# Designing a minibinder against an isochorismatase family protein

Our target was a bacterial protein of the isochorismatase family, and our binder was a helical miniprotein of 77 residues. Every structure and outcome here came from computation, not measurement.

The target sequence: MTTENTQLVILDIQGKLSQIVYKSEEVLHNSRILIEGSKLLELPIIWVEQMPDKLGTTHPVIAEILEGKTSVKKSSFSAWSNAEFRKELRANNCKHVLLIGIETHICIYQTALDLLAEGYEVSVIADAVSSRTESNKLIGLTMLRDAGATLLSTEAALFALLRTAEHPQFKEIARLVK

The starting binder: HLSDDENAYIFYDIYFLLFGAMEQYHPRGGTEEAKQAAIDLARELVAQLDEEYREQILDVIEDLIEQFGDEDLKQLL

Predicted complex (target, then binder):
């Protein structure tokens, strides 16, 4: 996993659901850190929303740092089922995919399965995903690891991308995760 | 009356229940019996919602009917 071969996918951090998932404030906080870190490291970012006209738009804390981007709007659990998502993902030409969002055991899980089946390497950021219950989050994380995804924390992912303290962005990334 | 969080929890239960049944039925080989069981449970859950949330979920159900081209969900309207 390198800054040159990694892209970030943000799934469905929307409406009231983003406020009622288990440890929702932690998810929003870590998602924001990862998105800002990804922007500093110049990773491609794909922003995905599930039927936002009906389920609400992306949480303002996340949407404000995605200013200038347009979301891919899906009506499937897996983002891979959406043709616009597949087109953007392929165009980025990054074999490593970082996944964040909700719900861990539904949209995250099914998207990860499809990406793994297509030959992508998938890392799920365990402190930036959640479900409406702790139990479903933990079950989802277990299913993801059993399917061949890697589980990382936000901090672990950013430092894995930096590789050394000599990276030009090291100090700014370290400041984000404090 | 339910709290806003309780209404929202039930709203998303209905959505994921019905969408999961439809997606499994059409692309993943679900059964008519499984679909009907999901519809029956959804009916009970819709009845628990406060009016504002009930109106919203019925609007979402109409979109699901259009998306999947499936007339059985009309039982919920």
């Amino acid at each position: 996993m390198t800054t040159e071969n990694t892209q970030l996918v943000i799934l469905d951090i929307q409406g009231k659901l983003s406020q009622i998932v288990y440890k929702s404030e932690e998810v929003l906080h870590n998602s924001r850190i990862l998105i800002e870190g990804s922007k500093l490291l110049e990773l491609p970012i794909i922003w995905v929303e599930q039927m936002p006209d009906k389920l609400g738009t992306t949480h303002p804390v996340i949407a404000e740092i995605l200013e200038g981007k347009t979301s891919v709007k899906k009506s499937s659990f897996s983002a891979w089922s959406n043709a616009e998502f597949r087109k953007e993902l392929r165009a980025n030409n990054c074999k490593h995919v970082l996944l964040i969002g909700i719900e861990t055991h539904i949209c995250i899980y099914q998207t990860a399965l499809d990406l793994l089946a297509e030959g992508y390497e998938v890392s799920v950021i365990a402190d930036a995903v959640s479900s409406r219950t702790e139990s479903n989050k933990l079950i989802g994380l277990t299913m993801l690891r059993d399917a061949g995804a890697t589980l990382l924390s936000t901090e672990a992912a950013l430092f894995a991308l930096l590789r050394t303290a000599e990276h030009p962005q090291f100090k700014e990334i370290a400041r984000l995760v404090k | 009356h339910l709290s806003d969080d309780e209404n929202a929890y039930i709203f998303y239960d209905i959505y994921f229940l019905l969408f999961g049944a439809m997606e499994q039925y059409h692309p993943r080989g679900g059964t008519e019996e499984a679909k009907q069981a999901a519809i029956d449970l959804a009916r009970e859950l819709v009845a628990q919602l406060d009016e504002e949330y009930r109106e919203q979920i019925l609007d979402v159900i109409e979109d699901l009917i259009e998306q999947f081209g499936d007339e059985d969900l009309k039982q919920l309207l």

The target's site combined helical residues, including Lys16, Leu17, Lys54 and Leu55, with loops carrying Ser75, Phe77 and Arg132. The binder's first helix lay across it, while its third helix reached Lys54. Each trial began from the running best, initially this starting design.

## D5M + Y9L + Y12R + E23P

This variant's affinity was predicted to sink below the running best. In the binder's first helix, Asp5 had formed a salt bridge with target Lys16, and both tyrosines had rested against target Arg132. The variant could not be placed reliably. Lost contacts or a helix-bending proline might explain that, but we could not single out one change.

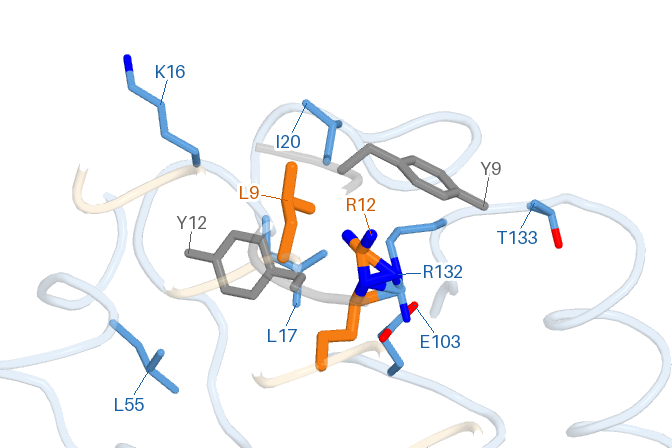
Y12R and Y9L, with old side chains in gray, new ones in orange, and target residues including Lys16, Leu17 and Arg132 in blue. Each close-up shows one of several predicted models, with close polar atoms joined by dashes; some don't hold up in repeat predictions, and the text doesn't count them.

## D4G + Y9S

Adding D4G + Y9S was expected to leave binding about the same, and the pair was dropped. Binder Gly4 gave up a salt bridge to target Lys16, while Ser9 traded the tyrosine's packing for hydrogen bonds to target Arg132. Binder Tyr12 also lost touch with that arginine. Gains and losses may have cancelled.

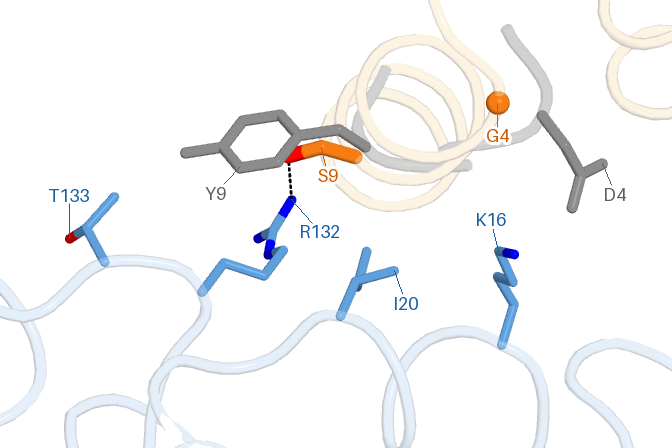
Y9S and D4G beside target Lys16, Ile20, Arg132 and Thr133.

## A8Q + Y12S + F16I + V60E

Following these changes, the modelled complex was less stable, so the starting design stayed. The binder's Tyr12 and Phe16 rings had together covered target Leu17, Phe77 and Ile106. Smaller side chains plausibly covered that greasy surface less well, though with four changes and no dependable structure, this remained an inference.

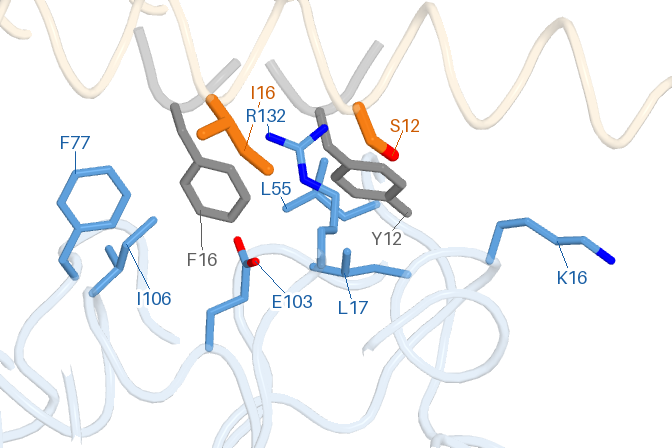
F16I and Y12S near target Leu17, Phe77, Ile106 and Arg132.

## F19Q

F19Q was worth a look, because it greatly improved predicted binding. In the binder's first helix, Phe19 had leaned on target Ser75, Ser76 and Phe77. Glutamine kept the Phe77 contact and hydrogen-bonded to the Ser75 backbone, while binder Glu23 settled against Phe77 too. An amide probably suited the loop's polar backbone better than a ring did. This became the running best.

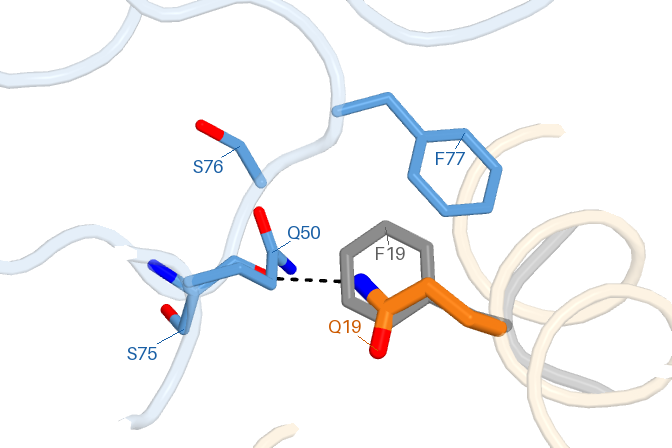
F19Q beside target Gln50, Ser75, Ser76 and Phe77.

## F16Y

The F16Y variant's computed affinity stayed about level with the running best, so phenylalanine remained. The new tyrosine hydrogen-bonded to target Glu103 but no longer touched target Leu17. Elsewhere, binder Tyr9 gained a hydrogen bond to target Arg132, and binder Tyr12 came away from target Lys16. It looked like an even trade.

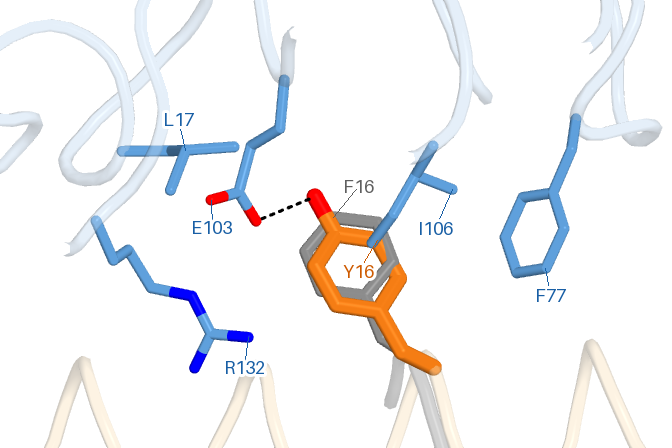
F16Y among target Leu17, Phe77, Glu103, Ile106 and Arg132.

## D63P

Putting D63P into the binder was predicted to make binding far weaker, and it was discarded. Asp63, in the third helix, had formed a salt bridge with target Lys54; the variant had no trustworthy bound arrangement. Beyond removing the charge, proline lacks the backbone hydrogen a helix needs, so it may have distorted the fold.

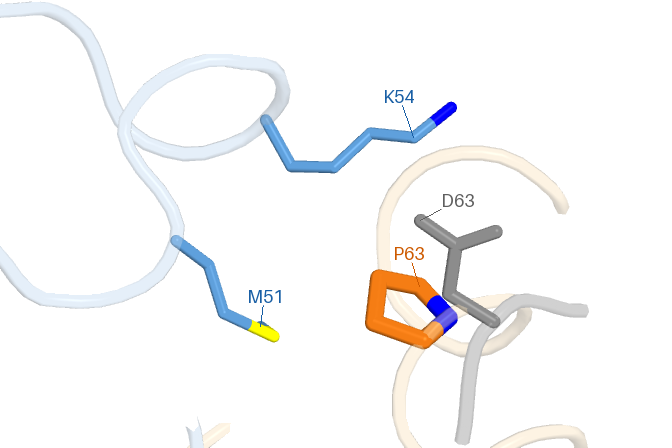
D63P, laid onto the earlier design's pose, near target Met51 and Lys54.

## A8Q + F16S + Q19Y + G20I

After these first-helix changes, the complex was computed to be far less stable, and none was kept. They removed both the binder's Phe16 ring and the Gln19 amide that had bonded to target Ser75, and enlarged two small residues facing the target. Any of that could have hurt, and no reliable structure emerged to tell us which.

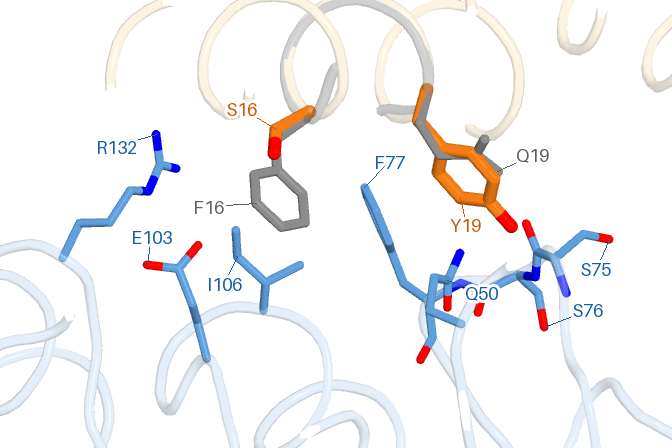
F16S and Q19Y, laid onto the earlier design's pose, near target Ser75, Phe77 and Ile106.

## Y9N

Y9N deserved attention because it improved modelled binding. Binder Tyr9 had simply rested against target Arg132, whereas asparagine made hydrogen bonds to it, including through backbone. These apparently outweighed binder Phe16 losing contact with the arginine. Serine had bonded similarly without a gain, but in an earlier design and alongside D4G. Asn9 joined Gln19 in the running best.

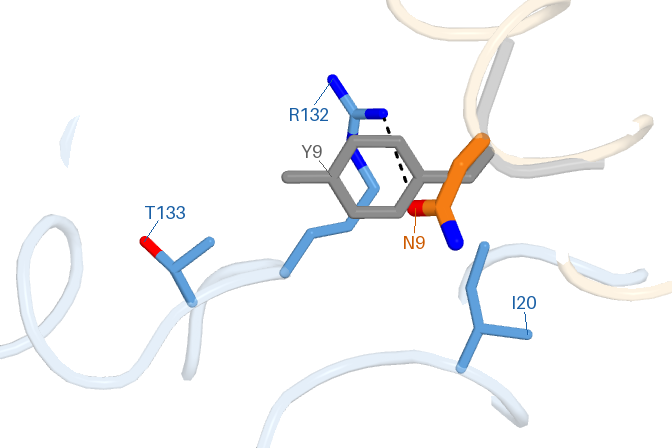
Y9N beside target Ile20, Arg132 and Thr133.

## A47P + Q56K

This variant's predicted affinity rose above the running best, and both changes were carried forward. Binder position 47 sat in the second helix and position 56 in the third. Neither held a steady contact with the target before or after, so the contacts did not explain the gain.

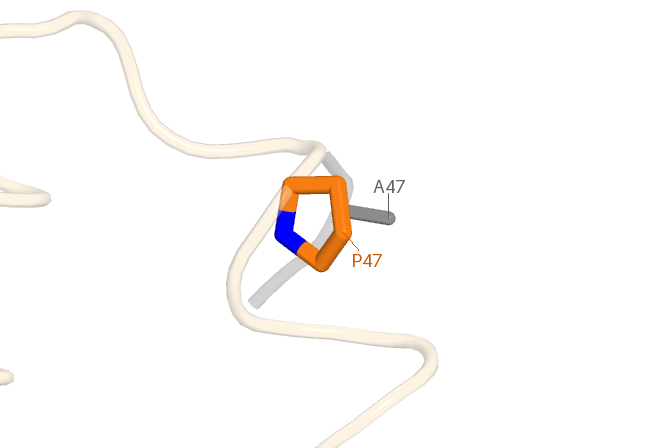
A47P, with no target residue close enough to be drawn.

## Y53W

Adding Y53W was expected to make little difference to binding, and it was left behind. Tyr53, in the binder's third helix, had only grazed target Lys16. The larger tryptophan lay properly against that lysine, but the extra contact brought no evident benefit.

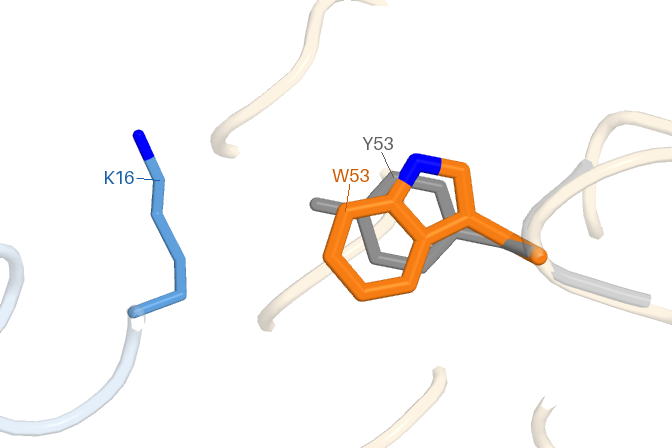
Y53W beside target Lys16.

## A8K + D13E + E23N + D59L

With these changes, the predicted complex was far less stable, and the running best stood. Binder Asp13 and Asp59 had formed salt bridges with target Arg132 and Lys54, and binder Glu23 had hydrogen-bonded to the backbone of target Phe77. The new binding arrangement was uncertain. Disturbing those bonds could have been costly, as could putting a lysine at binder position 8, next to the target's positive Lys16.

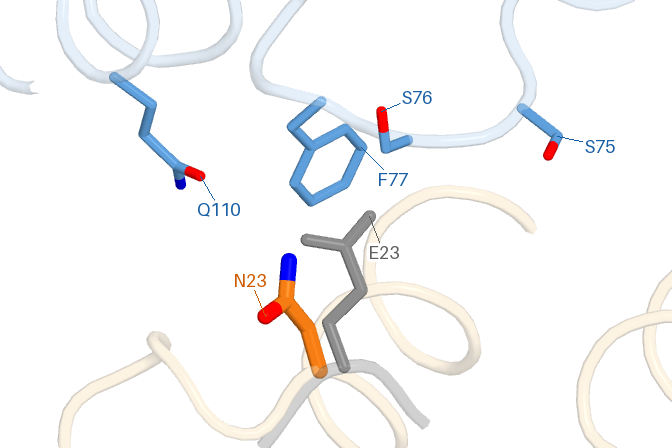
E23N, laid onto the earlier design's pose, near target Ser75, Ser76, Phe77 and Gln110.

## E32K

E32K was of interest because it reversed a charge and hardly moved predicted binding. Neither side chain at this position in the binder's second helix engaged the target steadily, which fitted the result. Glutamate stayed.

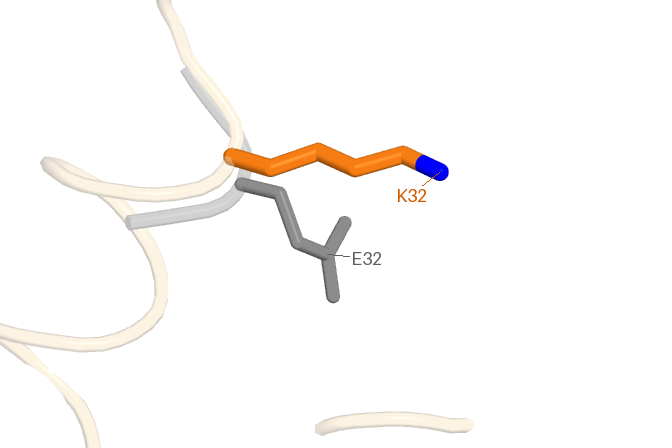
E32K, with no target residue near enough to appear.

## Q19I

The Q19I variant's computed affinity fell far below the running best. Isoleucine still touched target Phe77, but its hydrocarbon side chain could not hydrogen-bond to the backbone of target Ser75. Binder Gln67 lost its own bond to that backbone, and new packing elsewhere did not compensate. Together with the phenylalanine comparison, this suggested that hydrogen bonding mattered here, and Gln19 was retained.

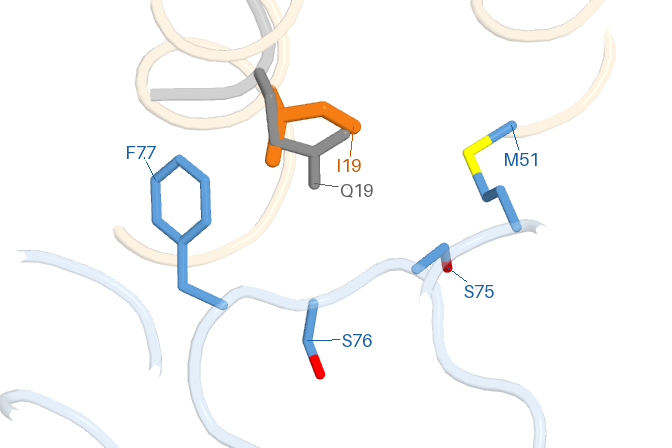
Q19I beside target Met51, Ser75, Ser76 and Phe77.

## L41R

Introducing L41R was predicted to make binding tighter, and it entered the running best. Neither leucine nor arginine at this position in the binder's second helix made lasting contact with the target. An effect on the binder's own fold or charge was possible, but the interface offered no explanation.

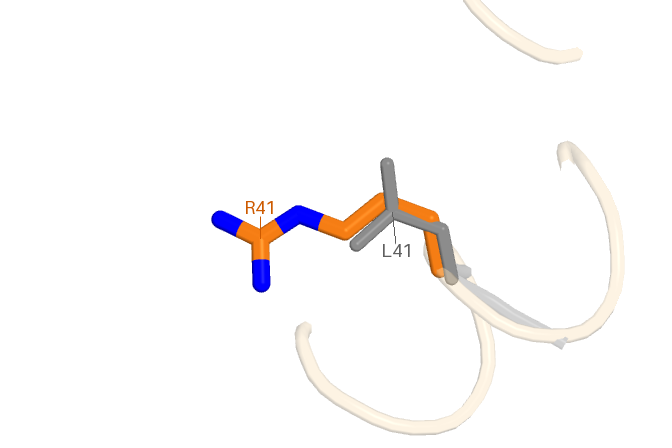
L41R, with no target residue within drawing distance.

## S3T + P27N + V46I + D63A

Following these changes, the modelled complex was more stable, and all four were kept. Among them, only binder position 63 consistently met the target, where alanine still touched target Lys54 but gave up the salt bridge. We could not credit any one change. Still, that bridge proved dispensable in this setting, which pointed to proline itself as the likelier trouble in D63P.

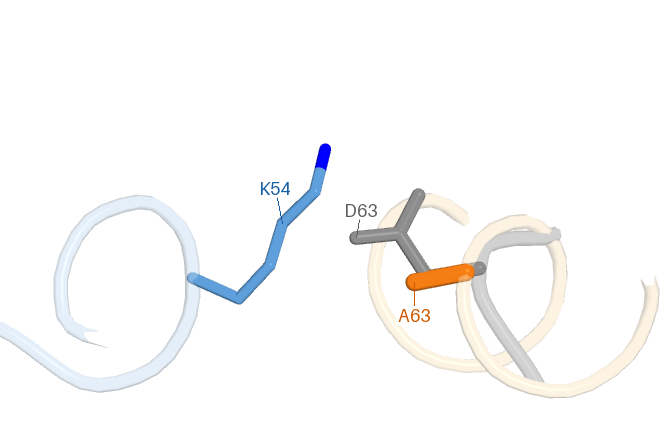
D63A beside target Lys54.

## L58Y + V60I

L58Y + V60I merited a look because it left computed binding about where it was. In the binder's third helix, Ile60 pressed against target Lys54 and Leu55, which valine had only brushed, but binder Ala63 lost its contact with that lysine. Binder position 58 stayed out of the interface. The packing seemed to have shifted rather than improved, and the pair was not kept.

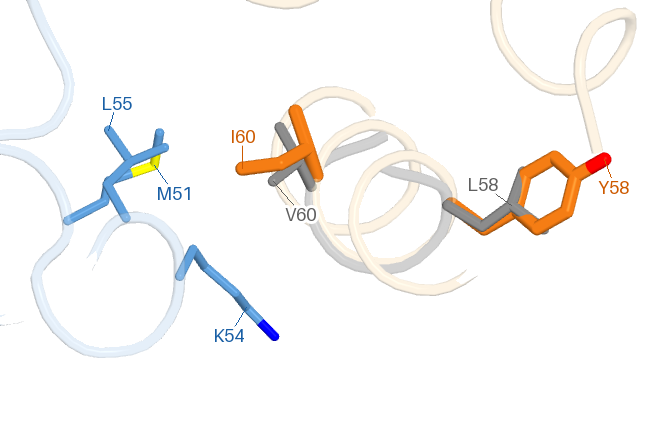
V60I and L58Y with target Met51, Lys54 and Leu55.

## S3T + Y9N + F19Q + P27N + L41R + V46I + A47P + Q56K + D63A

The best design overall carried these changes. It was predicted to bind far better than the start, with a confidently modelled interface.

Its sequence: HLTDDENANIFYDIYFLLQGAMEQYHNRGGTEEAKQAAIDRARELIPQLDEEYREKILDVIEALIEQFGDEDLKQLL

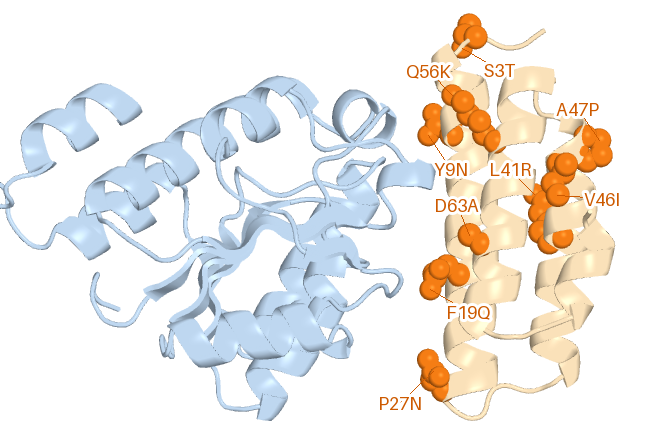
The whole final complex, with the target in pale blue, the binder in pale orange, and side chains that differ from the start as orange spheres.

## What this target wanted from a binder

The predictions favored an interface carried mainly by the binder's first helix, with aromatic residues in the middle. Phe11, Tyr12, Tyr15 and Phe16 together covered the target's Leu17, Ile20, Met51, Leu55, Phe77 and Ile106. Around them, binder Asp4 and Asp5 paired with target Lys16, a small Ala8 tucked against it, and binder Asp13 paired with target Arg132. Most of these were never changed alone, so their individual importance remained uncertain.

The clearest preferences were for amides: glutamine at binder position 19, reaching the backbone of target Ser75, and asparagine at position 9, meeting target Arg132. Binder Glu23 and Gln67 added hydrogen bonds to target Phe77 and Ser75, while alanine sufficed at binder position 63.

The predictions argued against hydrophobic side chains at binder position 19, proline at 63 and, less directly, stripping the rings from 12 and 16. Extra bulk near target Lys16 or Lys54 earned no clear gain, whereas some changes away from the interface did, so a new contact alone was a poor guide to better predicted binding.